# Side-chain edits in a minibinder designed against FliS

The target was the flagellar export chaperone FliS from a Dehalococcoidia bacterium.

Target sequence: MSADLTKGLELIRRLYRRADGLMAKAEAALEGGDVEGARPPLFKAQEVISELLKALDFKKGGELAENLRRLYIFVWERLVQAGLTADAAALADARKVWAGLQAAWEEVDA

Starting binder sequence: MDAKELKKAKKAFVKDLRKAIRALKKFKNGDLGGLSEEELEELRKNAKALASIVKKFKKLAKKILE

Predicted structure:
Amino acid sequence: MSADLTKGLELIRRLYRRADGLMAKAEAALEGGDVEGARPPLFKAQEVISELLKALDFKKGGELAENLRRLYIFVWERLVQAGLTADAAALADARKVWAGLQAAWEEVDA
Amino acid sequence: MDAKELKKAKKAFVKDLRKAIRALKKFKNGDLGGLSEEELEELRKNAKALASIVKKFKKLAKKILE
């Protein structure tokens, strides 16, 4: 159980870092004026968050899962807005919330 | 979701995650002495919630990260 928790947390951290990396690529593209170049990494990030939403277990996950759902929906919506209108502020909003979630997972002891 | 609700959800998640991690560690270490029955049940609830999420997210991460 302890080793299984440690492995699960490590994989979650890797997944969060992957999504952050995709958002960072999109941000760099928007900063360079490359709106079309921002969209593939944004779509991939949206896909990761959509899969996380689908994987939430509300029956057993309780308030923890419910709060994650609310945060994931916010991030997902800001990513959609960023892609539709080249809105760097929307992307920054998504990244700030994501960074907070990422930090929380990384703080815990393996 | 407005900014106030967002901030509240973030704080609640961080607080609950920390609680749930401590709960799982206490069960792992057998460090359950001095807890009331009510405190022990709350610990179990928090540990179960986190274990469920980690199990599902681990499976997803394996699929995505290859």

All structures and binding outcomes here were predicted, and nothing was measured.

## K10->H and F57->W

Binder K10 grazed target L71, while F57 sat among target I12, L52, A55, L56, L68, Y72 and W105. The edited design was a poorer predicted binder and was dropped. H10 met target G100, and W57 lost A55 but hydrogen-bonded to the target's L52 backbone. The larger ring may have crowded the pocket, though either edit could be responsible.

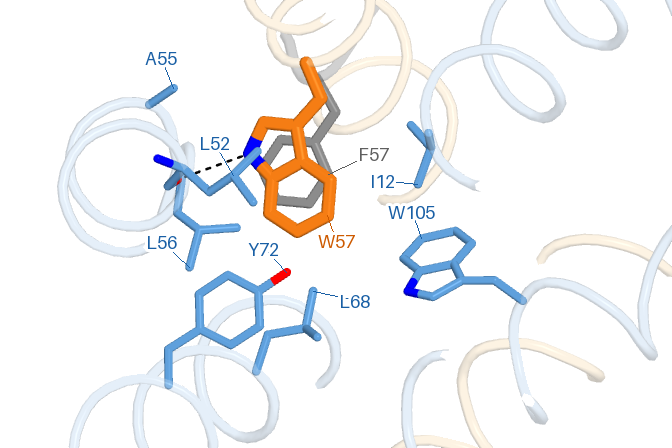
F57->W, with the old side chain gray, the new one orange and target residues, including I12, L52 and Y72, blue. Throughout, dashed lines are the polar contacts of just the one model drawn; the text goes by what most predictions agree on, which may be fewer bonds.

## K4->L and K48->I

Binder K4 had no stable partner, and K48 brushed target K60. This pair was expected to give a stronger binder and was kept. L4 remained unengaged, whereas I48 packed against K60, plausibly replacing repulsion between lysines with nonpolar contact.

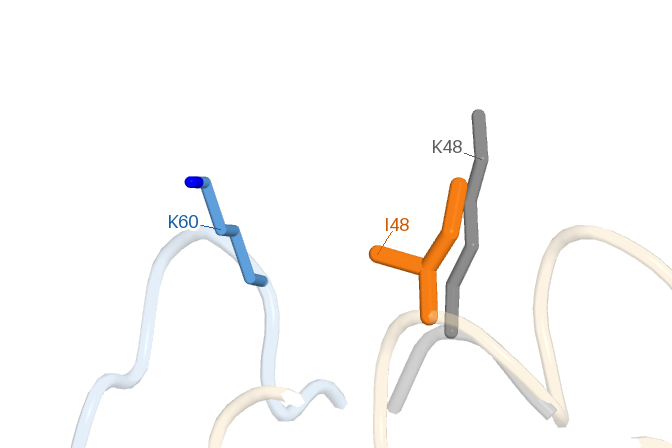
K48->I beside target K60.

## K10->E and D16->Q

Binder K10 skimmed target L71, and D16 lay near the similarly charged target E63. The result, a better predicted binder, became the best design so far. E10 only grazed target L71 and V97, but Q16 hydrogen-bonded to E63. Exchanging repulsion for a hydrogen bond probably helped, although the edits were not separated.

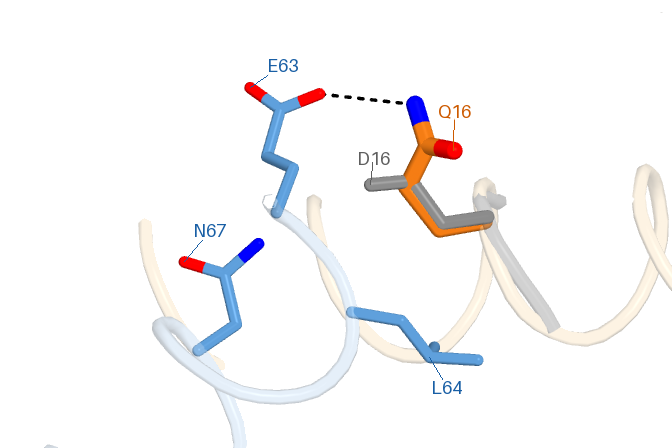
D16->Q with target E63, L64 and N67.

## L50->I, K56->R and I64->Y

Binder L50 contacted target L64 and W105, while K56 and I64 rested on target A55 and L15, respectively. Predicted binding was about the same, so the edits were left behind. I50 retained its partners, R56 formed a salt bridge with target D57, and Y64 hydrogen-bonded to target E47. Binder L65 lost target L15 and R18, perhaps offsetting these gains.

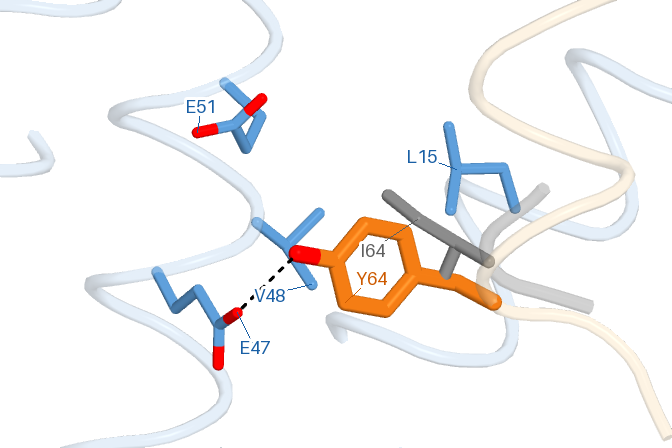
I64->Y with target L15, E47, V48 and E51.

## I21->V, K28->S and F57->H

Binder I21 touched target V108, K28 hydrogen-bonded to target S2, and F57 filled its hydrophobic pocket. The variant was expected to bind about equally well and was not adopted. V21 kept V108, S28 met target M1, and H57 packed less widely but hydrogen-bonded to target Y72. That bond may have compensated for the lost packing.

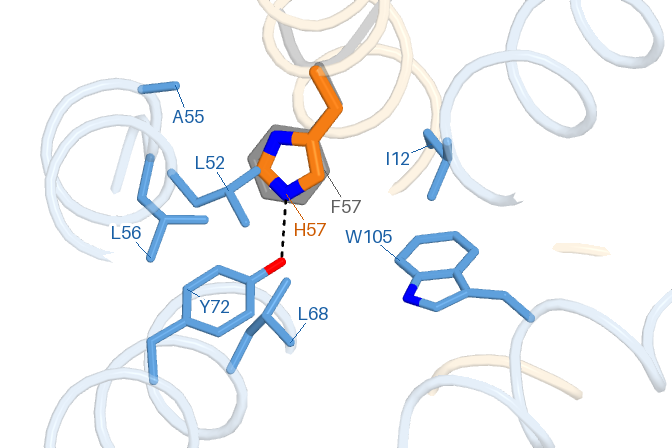
F57->H among target residues including I12, L52 and Y72.

## F13->H and I48->D

Binder F13 nestled among target L64, L68, L71, L101, A104 and W105, and I48 lay against target K60. This round yielded a poorer predicted binder, which was discarded. H13 retained only L68, L71 and L101, and D48 scarcely reached K60 despite its opposite charge. Both polar replacements probably sacrificed useful nonpolar contact.

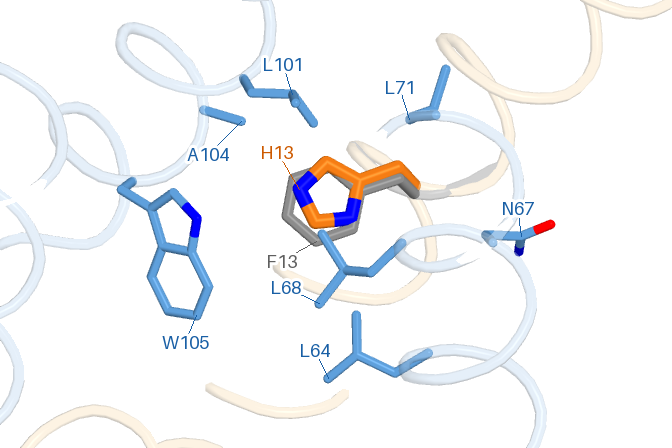
F13->H among target residues including L68, L71 and L101.

## A9->H and A49->W

Binder A9 and A49 sat against target L71 and G61, respectively. With both enlarged, the design was expected to be a far weaker binder and was rejected. H9 hydrogen-bonded to target N67, and W49 spread across target L56, K60, G61, L64 and A65. Binder I48 and S52 both lost K60, suggesting that the added bulk displaced neighboring contacts.

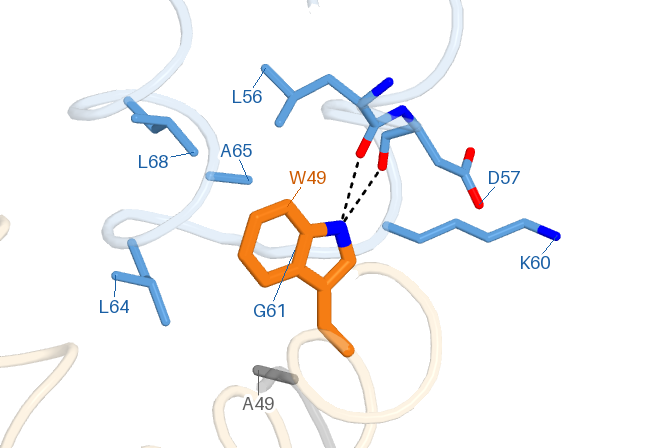
A49->W near target L56, K60, G61 and L64.

## L6->Q, K25->F and K56->L

Binder L6 packed against target F74 and V97, K25 hydrogen-bonded to the target's D109 backbone, and K56 touched target A55. A far poorer predicted binder resulted, and no edit was kept. Q6 retained its neighbors, F25 merely brushed target M1, and L56 met target D57. A polar amide on a hydrophobic patch and the lost backbone bond were both plausible costs.

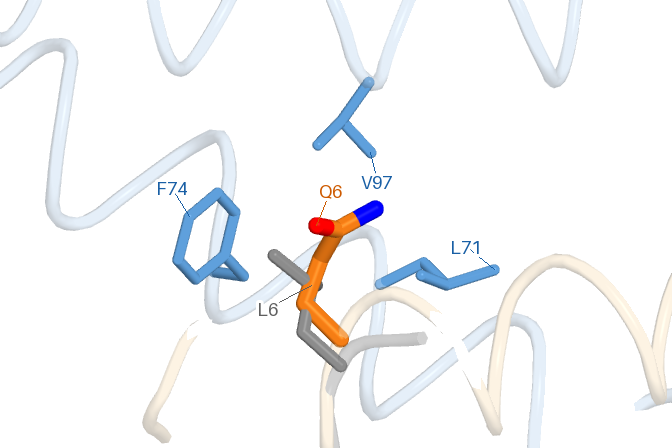
L6->Q with target L71, F74 and V97.

## A9->L, A12->W and V54->G

Binder A9 touched target L71, A12 grazed target N67, and V54 rested on target L5, G8 and I12. This combination was expected to be a much weaker binder and was abandoned. The binder could not be placed reliably, leaving no contacts to explain the result. In general, glycine removes side-chain packing and destabilizes helices.

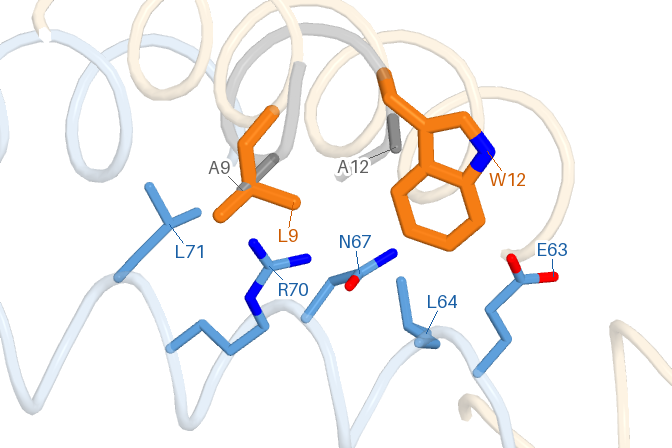
A9->L and A12->W near target N67, R70 and L71.

## K56->H and I64->M

Binder K56 adjoined target A55, and I64 adjoined target L15. The variant was neither a better nor a poorer predicted binder and was set aside. H56 additionally reached target D57, and M64 reached target E47, V48 and E51. Once again, extra contacts from these positions seemed to add little.

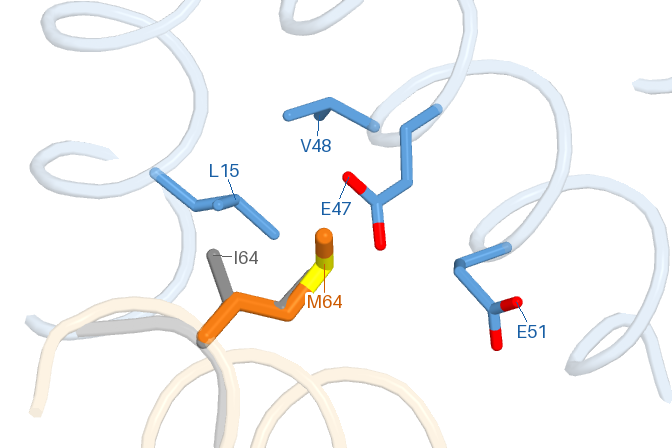
I64->M with target L15, E47, V48 and E51.

## A9->Q and F13->V

Binder A9 and F13 shared target L71, with F13 extending to target L101 and W105. The design was expected to be a weaker binder and was not retained. Q9 only skimmed target R70, and V13 packed against just N67 and L71 of the target. Valine was probably too short for the pocket, though Q9 may also have contributed.

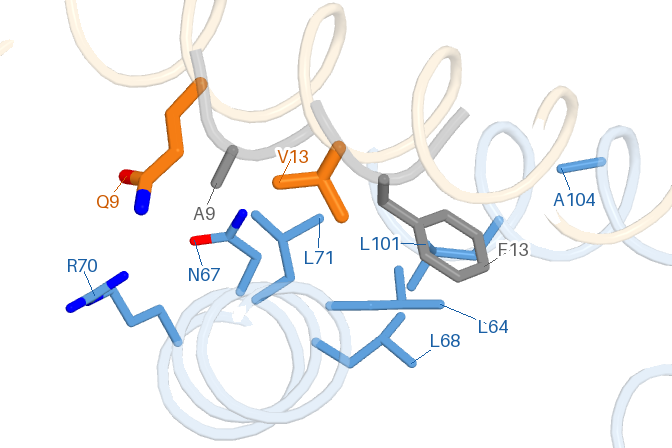
F13->V and A9->Q near target N67, R70, L71 and L101.

## A12->H, Q16->N and L50->Y

Binder A12 brushed target N67, Q16 hydrogen-bonded to target E63, and L50 contacted target L64 and W105. Together the edits made a better predicted binder, and all were carried forward. N16 hydrogen-bonded to both E63 and N67, while H12 still only grazed N67 and Y50 lightly touched target L9, L64, W105 and V108. The added bond may have helped, but Q16 had also reached N67 in variants that did not improve, so the cause remained uncertain.

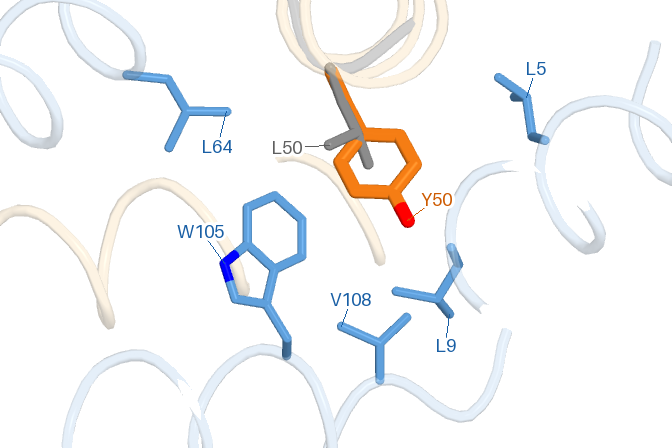
L50->Y with target L5, L9, L64, W105 and V108.

## K62->E and L65->V

Binder K62 lay on target L11, and L65 on target R14, L15 and R18. Expected binding was essentially unchanged, and the best design so far stood. Both replacements kept these partners, and the V65 backbone hydrogen-bonded to R14. This end of the helix appeared tolerant of changes in charge and size.

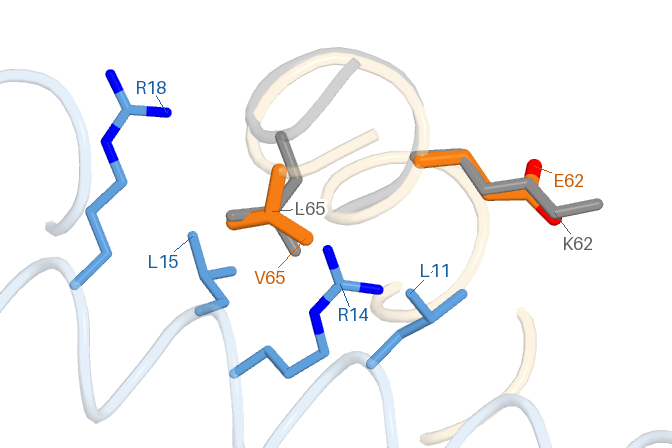
L65->V and K62->E with target L11, R14, L15 and R18.

## F13->M and V54->A

Binder F13 occupied its leucine-rich pocket, and V54 covered target L5, G8 and I12. The round produced a far poorer predicted binder, which was dropped. M13 lost target L64 and W105, A54 hardly reached I12, and binder K58 lost its salt bridge to target D4. Thinner packing from both helices was the likely cause.

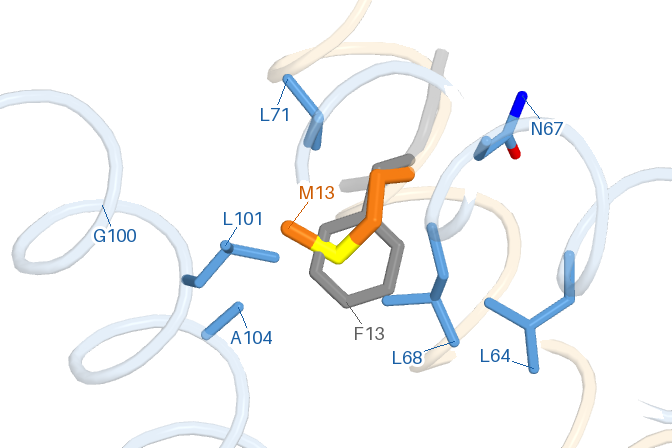
F13->M near target L64, L68, L71 and L101.

## K28->E and S52->R

Binder K28 now had no lasting contact, while S52 lay against target D57 and K60. Expected to be a weaker binder, this variant went no further. E28 hydrogen-bonded to the target backbone at M1 and S2, R52 shifted to target F58, and binder I48 lost K60. The long arginine may have disturbed the fit along this target loop.

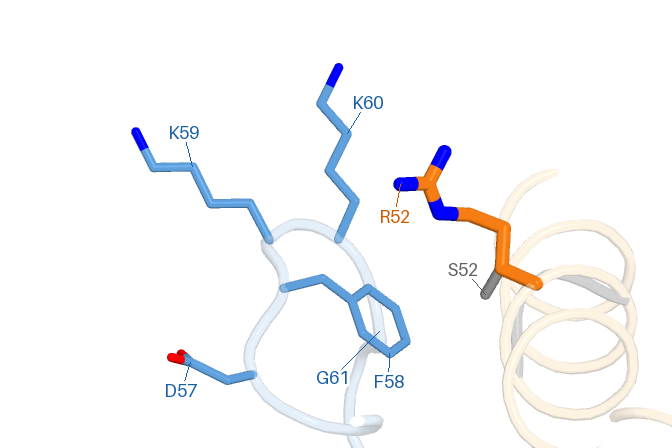
S52->R beside target residues D57 to G61.

## L17->M, R18->K and Y50->M

Binder L17 touched target A104 and V108, R18 formed a salt bridge with target E107, and Y50 brushed target L9, L64, W105 and V108. The outcome was a poorer predicted binder, and the edits were discarded. M17 exchanged V108 for W105, K18 scarcely reached E107, and M50 grazed only L64 and W105. The lost salt bridge may have mattered, as may binder F13 parting from W105.

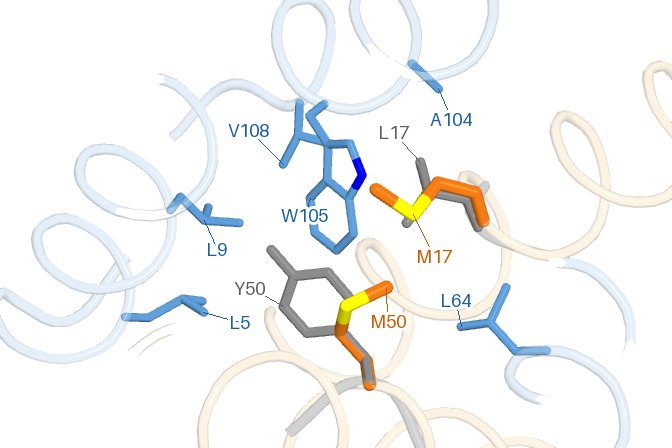
L17->M and Y50->M near target L64, A104, W105 and V108.

## The design with K4->L, K10->E, A12->H, D16->N, K48->I and L50->Y

The best design overall came from the twelfth round and included the edits of the second and third, with Q16 replaced by asparagine. It was a far better predicted binder than the starting design, and its interface was modelled with confidence.

Final binder sequence: MDALELKKAEKHFVKNLRKAIRALKKFKNGDLGGLSEEELEELRKNAIAYASIVKKFKKLAKKILE

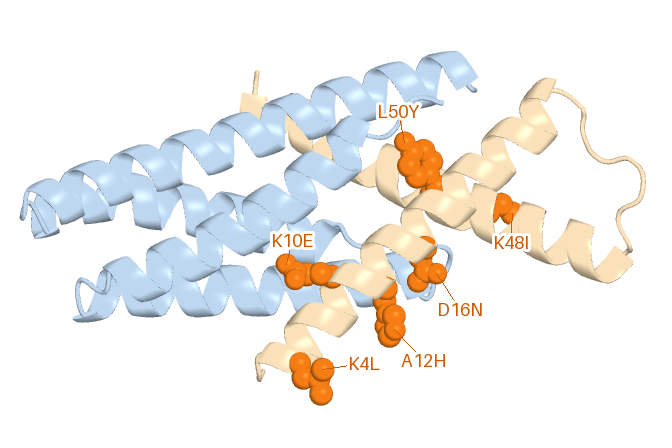
The final complex, with the target pale blue, the binder pale orange and side chains that differ from the start as orange spheres.

The predictions favored a hydrophobic core spanning both binder helices, although edits always came in groups and individual roles remained inferences. Binder F13 suited the pocket around target L68, L71 and L101, while L6 and V54 covered other nonpolar patches. F57 filled the pocket by target I12 and L52, where histidine also appeared tolerable. Around this core, the favored binder residues were a neutral amide at 16 facing target E63, isoleucine at 48 against target K60, and arginine at 18 opposite target E107.

The predictions argued against enlarging binder A9, A49, S52 or F57, replacing F13, shrinking V54, or making position 6 polar. Extra contacts from binder positions 56 and 64 brought no evident predicted gain.